User: What surface of the target, an IclR family transcriptional regulator from Pseudomonadota, does this nanobody cover?

Target: MATTVPAAARALAVFEVFAREKRELLKSELARLLDLPESSCSDLLSTLHEIGYVARTAGTKRYYPTSRLTNVAAEIAKHDELYAIGKEAAALLSEKTMESCYFGEIDDYEVRLVAAQEGSHRLRYVALEGDHVAIHATSIGKAILAEMDPQTRYRLLRLKPLRALTSNTIVNPEQLEAEIAKQRETGIFSAVDEGREGLSSFAISGRVGDRLVGLSLTGPSDRLKSHEKEYKEALLEVKEAAFGMDNAPKSKGRPRSPARGPRKNASSHS

Starting nanobody: DVQLVESGGGLVQPGGSLRLSCAASESISRLDRMAWYRQGPGEQRELVAVILGQILRNYADSVKGRFTISRDNAKNMVYLLMSNLRPEDTAVYYCNRYNGGPWGQGTQVTVSS

Folding the sequences together gives this model.
Amino acid sequence: MATTVPAAARALAVFEVFAREKRELLKSELARLLDLPESSCSDLLSTLHEIGYVARTAGTKRYYPTSRLTNVAAEIAKHDELYAIGKEAAALLSEKTMESCYFGEIDDYEVRLVAAQEGSHRLRYVALEGDHVAIHATSIGKAILAEMDPQTRYRLLRLKPLRALTSNTIVNPEQLEAEIAKQRETGIFSAVDEGREGLSSFAISGRVGDRLVGLSLTGPSDRLKSHEKEYKEALLEVKEAAFGMDNAPKSKGRPRSPARGPRKNASSHS
Amino acid sequence: DVQLVESGGGLVQPGGSLRLSCAASESISRLDRMAWYRQGPGEQRELVAVILGQILRNYADSVKGRFTISRDNAKNMVYLLMSNLRPEDTAVYYCNRYNGGPWGQGTQVTVSS
């Protein structure tokens, strides 16, 4: 069980209040909105003011955040390779397919959507960055599972019962493992009506540094069926450019006249 | 006809650096995968690096950590920054779309003491 540090949570809550209220606030207003005694709120504000995160207007005695939080967040985001890559990949895939696209990473027993791009079809699926989706019932989850350490995957799928979300959800771990192994042959994973009836997705997996990730497109089942070839080609294009393209090819393809360098053995049918 | 003109090659000592440029005669979409290839003497042309969009990049294992592909779509340019060059990097380097059209003349890179 994780232990919460109340002072840390309160300090961040101050900024959440300002983000919601969108105006300068008196100490008494902040204390009320935070559900804190005025003395506790005074201590929080005095600290945040001293370290440069809020400013106080002398004439009105009102507080407001400085640009310091924004600048710190921008510096963190500037070096957040995972989000930057995920956002561009999702955006490019969505531009190619017009479907909503998501880039995700495992978070406990689910997939957290790190980056999202809403599609441009009028009828479309919408999920938000930070949302979690079922690892066993989504194509993005299947894609991540396929490249996960086999012993870790085995334990993860058996730690809790796999919940039936539709009549098509695969709830048997052995059956799910078999489907994932079959889909791994093409490198494209699918979920048809498994997380929600009428909703389907295609996905690929990859790595950003050492981090295992997935990229998916999600939309109405009939539309994905109608555009299956086109959508899968778009996914492979992004995979080849961004996500663990097979740069150490095995000797599976027909030989060409490479001198002594490694051979790239990309799919000849894409 | 899209023409791709490579430049920036030359003779360099092992451990040295070069920056290759590729100028396109027409606008190149951010949705197009652009790539650098190389061909050593008597060898088949091999993929070295690919870029999609601004930051989606992948590399052959032999050049990872030493080469950086980039692009400037406003100038219709693709670049390959090569550092810590080795004799086995000696080749004619070509720019093209990934699975793309006609090849340019390339630019010779020679790494020798």
């Amino acid at each position: 069980m994780a232990t919460t540090v109340p002072a840390a949570a309160r300090a961040l809550a101050v900024f959440e209040v300002f983000a919601r209220e969108k105006r300068e606030l008196l100490k008494s207003e902040l204390a009320r909105l935070l559900d804190l005694p005025e003395s506790s709120c005074s201590d929080l504000l005095s600290t945040l003011h001293e370290i440069g995160y809020v400013a106080r207007t002398a004439g009105t005695k009102r507080y407001y955040p400085t640009s310091r939080l924004t600048n710190v967040a921008a510096e963190i985001a500037k070096h957040d390779e995972l989000y930057a890559i995920g956002k561009e990949a999702a955006a490019l895939l969505s531009e190619k397919t017009m479907e909503s696209c998501y880039f995700g990473e495992i978070d406990d027993y689910e997939v957290r959507l790190v980056a999202a791009q809403e599609g441009s079809h009028r009828l479309r699926y919408v999920a938000l960055e930070g949302d979690h989706v079922a690892i066993h019932a989504t194509s993005i989850g299947k894609a991540i599972l396929a490249e996960m350490d086999p012993q870790t995957r085995y334990r993860l799928l058996r730690l809790k019962p796999l919940r039936a979300l539709t009549s098509n959800t695969i709830v048997n771990p052995e059956q799910l493992e078999a489907e994932i192994a079959k889909q791994r042959e093409t490198g494209i994973f699918s979920a048809v009506d498994e997380g929600r009836e009428g909703l389907s997705s295609f996905a690929i997996s990859g790595r950003v540094g050492d981090r295992l990730v997935g990229l998916s497109l999600t939309g109405p089942s009939d539309r994905l069926k109608s555009h299956e070839k086109e959508y899968k080609e778009a996914l492979l294009e992004v995979k080849e450019a961004a996500f663990g393209m097979d740069n150490a090819p095995k000797s599976k393809g027909r030989p060409r006249s490479p001198a002594r360098g490694p051979r790239k053995n990309a799919s000849s049918h894409s | 006809d899209v023409q791709l003109v490579e430049s920036g090659g030359g003779l360099v000592q092992p451990g040295g650096s070069l920056r290759l440029s590729c100028a396109a005669s027409e606008s190149i979409s951010r949705l197009d995968r652009m790539a650098w290839y190389r061909q050593g003497p008597g060898e088949q042309r091999e993929l070295v690096a690919v870029i999609l969009g601004q930051i989606l990049r992948n590399y052959a294992d032999s050049v990872k950590g030493r080469f950086t592909i980039s692009r400037d779509n406003a100038k219709n340019m693709v670049y390959l920054l090569m550092s810590n060059l080795r004799p086995e990097d000696t080749a004619v380097y070509y720019c093209n779309r990934y699975n793309g059209g006609p090849w340019g003349q390339g630019t010779q890179v020679t790494v020798s003491s």

Reply: It covers two helical stretches, Ala84 to Lys96 and Glu237 to Ala242, where glutamates surround a hydrophobic patch. Both chains are numbered sequentially, without an antibody scheme. Every structure and binding outcome here is computed, not measured.

User: Assume p.Gly100Lys is introduced in the binder's CDR3, where the glycine has no steady target contact. Is binding predicted to drop?

Reply: No, it's predicted to rise, and this variant becomes the parent for further mutations. The lysine makes no steady contact either, so its own contacts don't explain the gain. The pose shifts, adding hydrogen bonds from binder Tyr98 to target Glu240 and from the binder's Leu56 backbone to target Glu88.

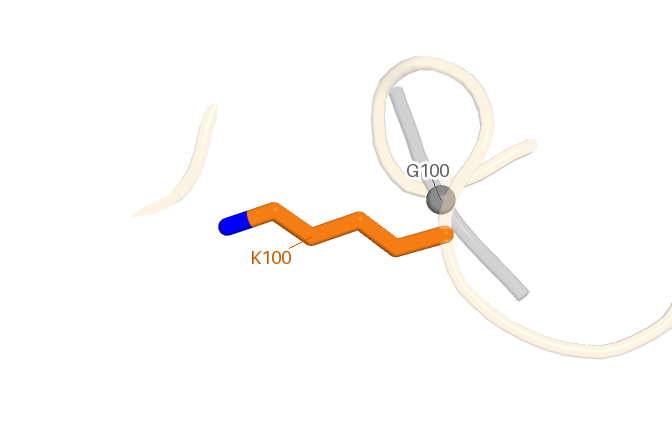
Position 100 in p.Gly100Lys, with old side chains gray, new ones orange and target residues blue, though none is close enough to draw here. Only one of the repeated predictions is pictured each time, with dashes for its possible hydrogen bonds; the text follows the consensus of the predictions, so the two can differ.

User: In CDR2, Arg57 shares a backbone hydrogen bond with target Ala241, while CDR3's Asn99 grazes target Gly261 and Pro262. Will the target be bound less tightly after p.Arg57Ile and p.Asn99Arg?

Reply: Yes, much less tightly, by prediction. No reliable pose emerges, and neither mutation can be blamed individually.

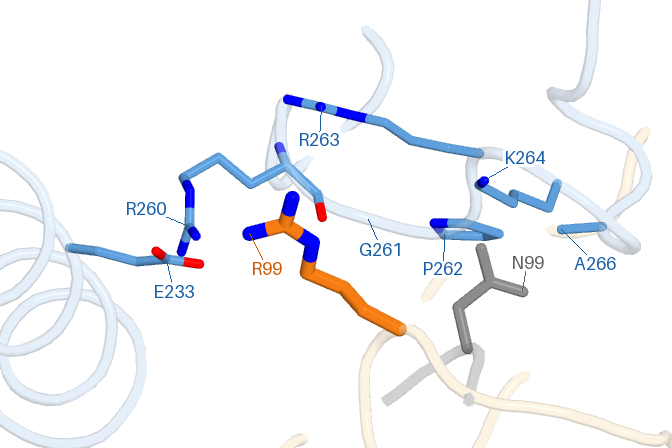
p.Asn99Arg with target Glu233 and Arg260 to Lys264.

User: CDR2's Ile55 rests on target Ala84, Ile85 and Glu88, and Leu56 on target Ile85, Glu88, Ala89, Leu92 and Ala242. I wonder how p.Ile55His with p.Leu56Tyr affects recognition.

Reply: Predicted recognition suffers badly, and the binder cannot be placed with confidence. Larger, more polar rings may fit poorly where aliphatic side chains lie against the helices.

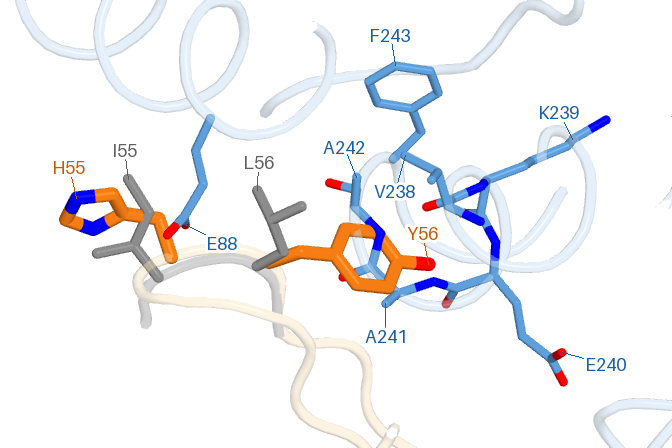
p.Ile55His and p.Leu56Tyr with target Glu88 and Val238 to Phe243.

User: CDR1's Arg30 forms a salt bridge with target Glu95. In CDR2, the Gln54 backbone hydrogen-bonds to target Glu88, and Asn58 to the target's Glu240 backbone. Are p.Arg30Val, p.Gln54Lys and p.Asn58Arg together expected to enhance or reduce affinity?

Reply: They're expected to reduce it sharply, leaving the pose uncertain. Valine cannot form the salt bridge, and arginine may be too long to replace Asn58, but their effects are inseparable here.

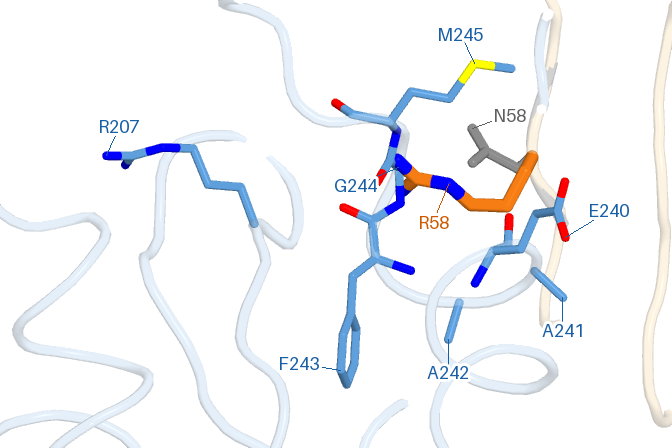
p.Asn58Arg with target Arg207 and Glu240 to Met245.

User: Evaluate p.Leu52Ile with p.Tyr59Arg. CDR2's Leu52 sits against target Leu92, Val238 and Ala241, while Tyr59 just brushes target Met245.

Reply: Predicted affinity decreases steeply, with no dependable pose. Isoleucine branches nearer the backbone and may fit this patch poorly, although the new arginine could also be responsible.

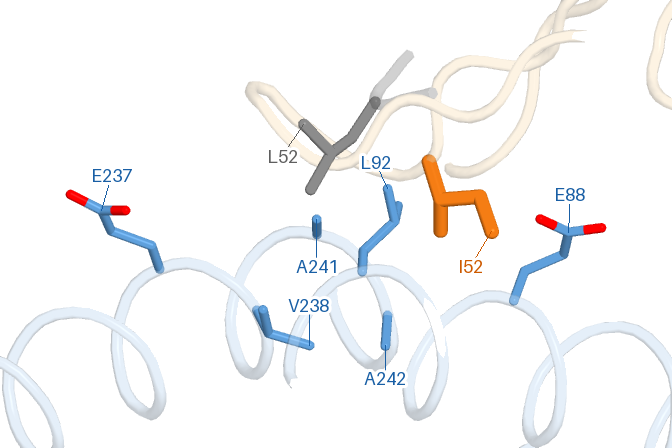
p.Leu52Ile with target Leu92, Val238 and Ala241.

User: Assume that same leucine, on that same patch, changes alone through p.Leu52Ser. Is binding predicted to drop?

Reply: Yes, it's predicted to drop, and the placement is again uncertain. A small, polar serine probably leaves the hydrophobic surface between the helices poorly covered.

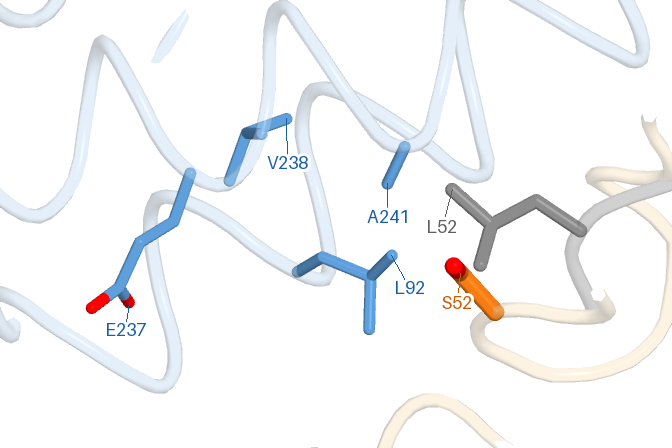
p.Leu52Ser with target Leu92, Glu237, Val238 and Ala241.

User: CDR1's Arg33 lies against target Glu237 and forms a salt bridge with target Glu240, while binder Asn99 has only glancing contacts. Will binding be weaker after p.Arg33Tyr and p.Asn99Arg?

Reply: Yes, it's predicted to be far weaker in this parent. Tyrosine gives up the charge pairing, but without a trustworthy pose the cause stays open.

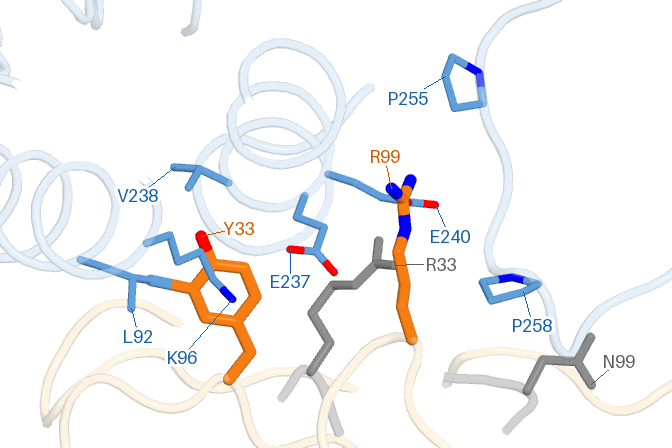
p.Arg33Tyr and p.Asn99Arg with nearby target residues including Glu237, Glu240 and Pro258.

User: I wonder what p.Asn99Glu alone does to recognition, given that the asparagine only skims target Gly261 and Pro262.

Reply: Predicted recognition looks essentially the same, so the parent stays. The pose shifts and the glutamate merely brushes target Arg254, probably too lightly for the opposite charges to matter.

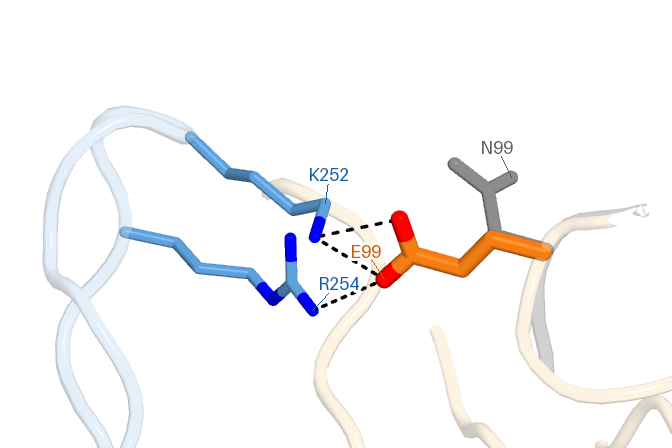
p.Asn99Glu with target Lys252 and Arg254.

User: Binder Gln54 and Arg57 use their backbones to bond with target Glu88 and Ala241, respectively. CDR3's Tyr98 lies against target Glu240 and hydrogen-bonds to it. Are p.Gln54Glu, p.Arg57Ile and p.Tyr98Gly together expected to enhance or reduce affinity?

Reply: They're expected to enhance it, and all three enter the parent. Glu54 keeps the backbone bond despite sitting near target Glu88's like charge. Ile57 and Gly98 only graze target Ala241 and Glu237, respectively. In the shifted pose, framework Leu47 meets target Glu240, while binder Leu56 loses its hydrogen bond. Removing the tyrosine may let the binder settle differently, but the contacts don't clearly explain the gain.

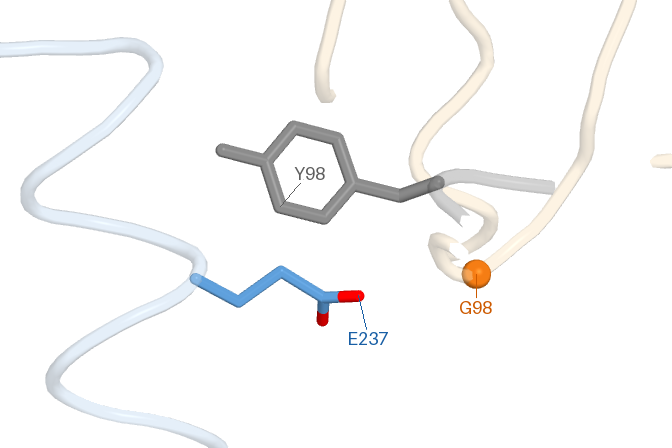
p.Tyr98Gly with target Glu237.

User: Evaluate p.Arg33Tyr with p.Lys100Ile. Binder Arg33 still pairs with target Glu240 and touches target Glu237, while binder Lys100 has no steady partner.

Reply: Predicted affinity decreases. The pose shifts, with Tyr33 lying against both glutamates and hydrogen-bonding to target Glu240, and Ile100 making no steady contact. Losing two positive charges near an acidic surface may be the cost.

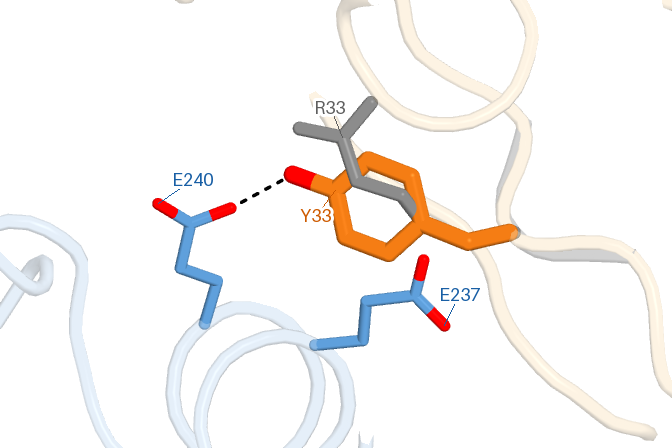
p.Arg33Tyr with target Glu237 and Glu240.

User: Assume p.Arg30Asn, p.Val50Tyr and p.Glu54Lys are introduced. Binder Arg30 pairs with target Glu95, CDR2's Val50 touches target Ala241 and Met245, and the binder's Glu54 backbone bonds to target Glu88. Is binding predicted to drop?

Reply: Yes, it's predicted to plunge, with no credible pose. The lost salt bridge or crowding by tyrosine could contribute. Lysine might seem suited to target Glu88, yet both variants carrying it fare badly, each also lacking Arg30.

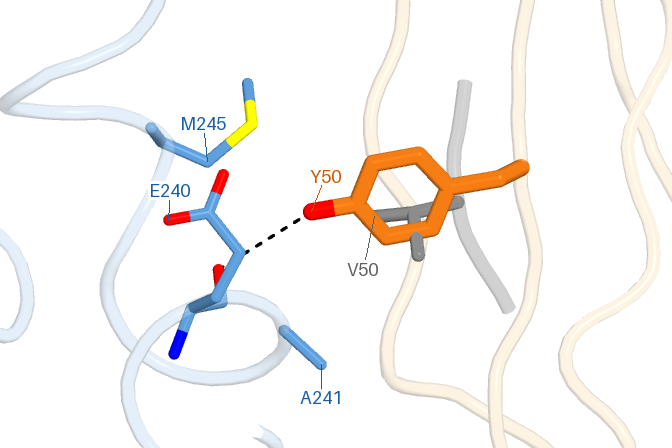
p.Val50Tyr with target Glu240, Ala241 and Met245.

User: Binder Arg33 pairs with target Glu240, while binder Asn58 bonds to that residue's backbone and touches target Ala241 and Gly244. Will the target be bound less tightly after p.Arg33His and p.Asn58Leu?

Reply: Yes, far less tightly in the prediction, and the pose is unresolved. Histidine is shorter and mostly neutral, and leucine's side chain cannot hydrogen-bond, so both holds on target Glu240 may go.

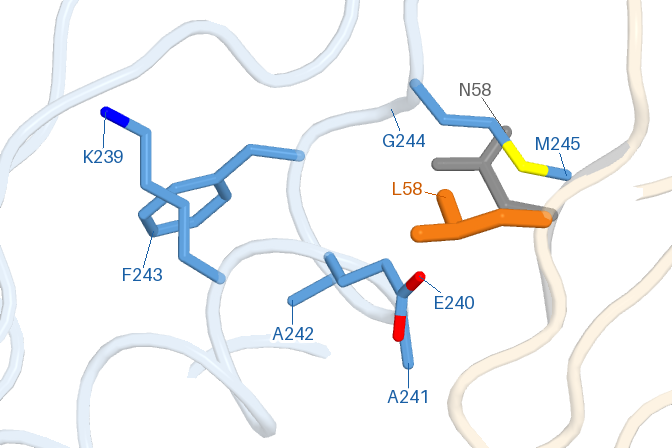
p.Arg33His and p.Asn58Leu, shown at position 58 with target Lys239 to Met245.

User: CDR1's Leu31 touches target Glu95, and its backbone bonds to target Lys96. I wonder how p.Leu31Phe affects recognition.

Reply: Predicted recognition suffers greatly. Phenylalanine keeps those contacts and reaches target Leu92, but the pose shifts and binder Arg30 loses its salt bridge to target Glu95. The bulkier ring apparently gains packing at its neighbour's expense.

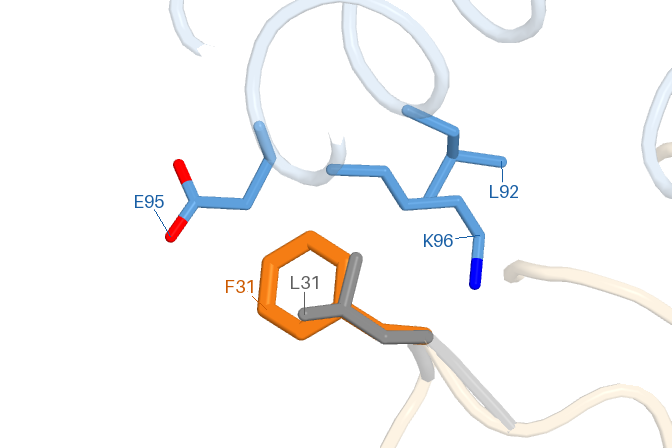
p.Leu31Phe with target Leu92, Glu95 and Lys96.

User: In the current parent, Arg33 pairs with target Glu240 and Asn99 has no steady contact. Are p.Arg33Tyr and p.Asn99Arg expected to enhance or reduce affinity here?

Reply: They're expected to enhance it, and both join the parent. As the pose shifts, Tyr33 lies against target Glu237 and hydrogen-bonds to target Glu240. Arg99 forms salt bridges with target Glu233 and Glu240 and runs along target Leu236 and Glu237, apparently taking over the charge pairing.

The same pair fares badly before the changes at binder positions 54, 57 and 98, so context matters. Perhaps Gly98 leaves room that Tyr98 does not, though no variant isolates that.

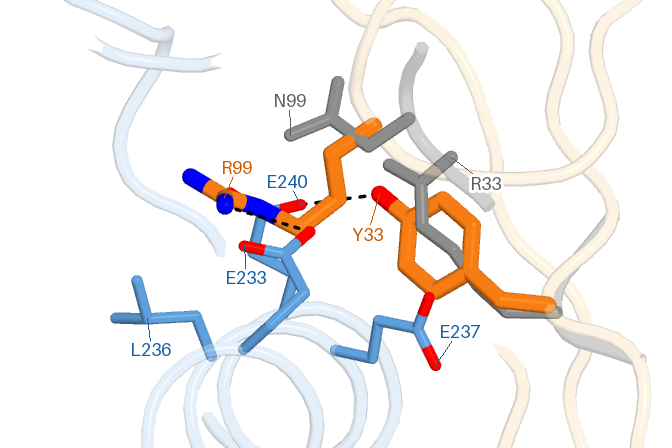
p.Arg33Tyr and p.Asn99Arg with target Glu233, Leu236, Glu237 and Glu240.

User: Evaluate p.Tyr33Arg with p.Leu52Glu. Binder Tyr33 contacts target Glu237 and Glu240, and binder Leu52 covers target Leu92, Val238 and Ala241.

Reply: Predicted affinity decreases greatly, and no convincing pose remains. Earlier parents accommodate Arg33, so a charge on the hydrophobic patch is the likelier problem, consistent with the other Leu52 replacements.

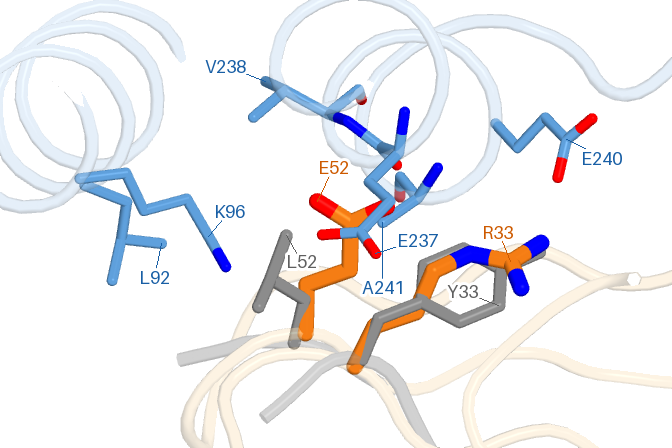
p.Tyr33Arg and p.Leu52Glu with target Leu92, Glu237, Val238, Glu240 and Ala241.

User: Assume p.Ile57Lys and p.Pro102Tyr are introduced. Binder Ile57 grazes target Ala241, and CDR3's Pro102 has no steady contact. Is binding predicted to drop?

Reply: No, it's predicted to stay about level, and neither mutation is kept. The pose shifts and binder Leu56 regains its backbone bond to target Glu88. Lys57 still only grazes and Tyr102 finds no steady partner, suggesting that these side chains matter little.

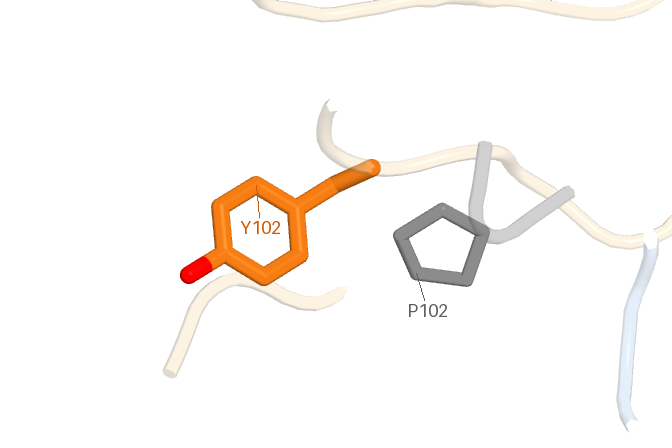
p.Pro102Tyr, with no target residue close enough to draw.

User: Binder Arg99 pairs with target Glu233 and Glu240, and binder Lys100 brushes target Glu233. Will binding be weaker after p.Arg99Gly and p.Lys100Gly?

Reply: Yes, it's predicted to be much weaker. Neither glycine holds a steady contact, although the shifted pose gives binder Ile57 a backbone bond with target Ala241. Losing the salt bridges probably hurts, and adjacent glycines may also loosen CDR3.

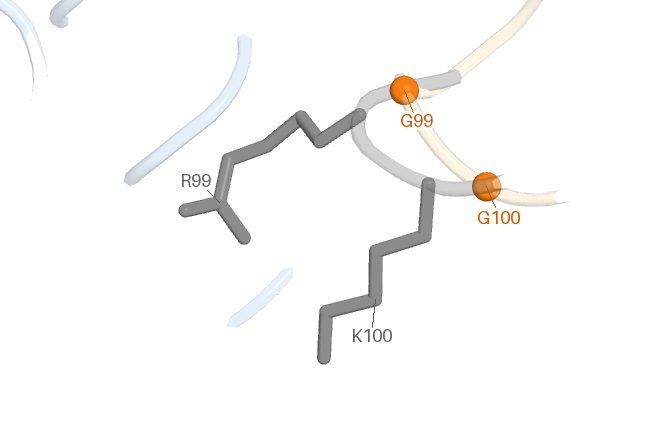
p.Arg99Gly and p.Lys100Gly, with no target residue close enough to draw.

User: Which design comes out best?

Reply: The one carrying p.Arg33Tyr, p.Gln54Glu, p.Arg57Ile, p.Tyr98Gly, p.Asn99Arg and p.Gly100Lys. It is predicted to bind far better than the starting nanobody, with a confidently modelled interface.

Its sequence: DVQLVESGGGLVQPGGSLRLSCAASESISRLDYMAWYRQGPGEQRELVAVILGEILINYADSVKGRFTISRDNAKNMVYLLMSNLRPEDTAVYYCNRGRKGPWGQGTQVTVSS

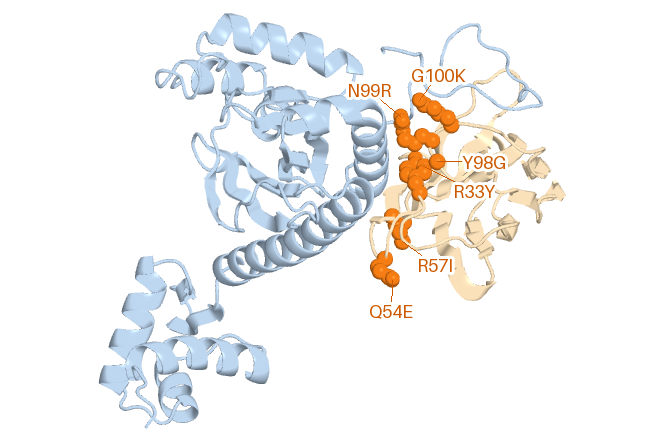
The whole final complex, with the target pale blue, the binder pale orange and side chains differing from the start as orange spheres.

User: What does this target want from a binder?

Reply: The predictions favor aliphatic side chains at binder positions 52, 55 and 56, covering the patch around target Ile85, Leu92, Val238 and Ala241. Around it they favor polar partners: Arg30 for target Glu95, Asn58 for the target's Glu240 backbone, and Tyr33 with Arg99 for target Glu233, Glu237 and Glu240. That pair helps only in the parent carrying Glu54, Ile57 and Gly98. Lysine is favored over glycine at binder position 100, while positions 57 and 102 look tolerant.

The predictions disfavor serine at binder position 52 and phenylalanine at 31. Less certainly, since these mutations come in combinations, they argue against a charge at 52, rings at 50, 55 and 56, replacing Arg30 or Asn58, and stripping CDR3 of its positive charges.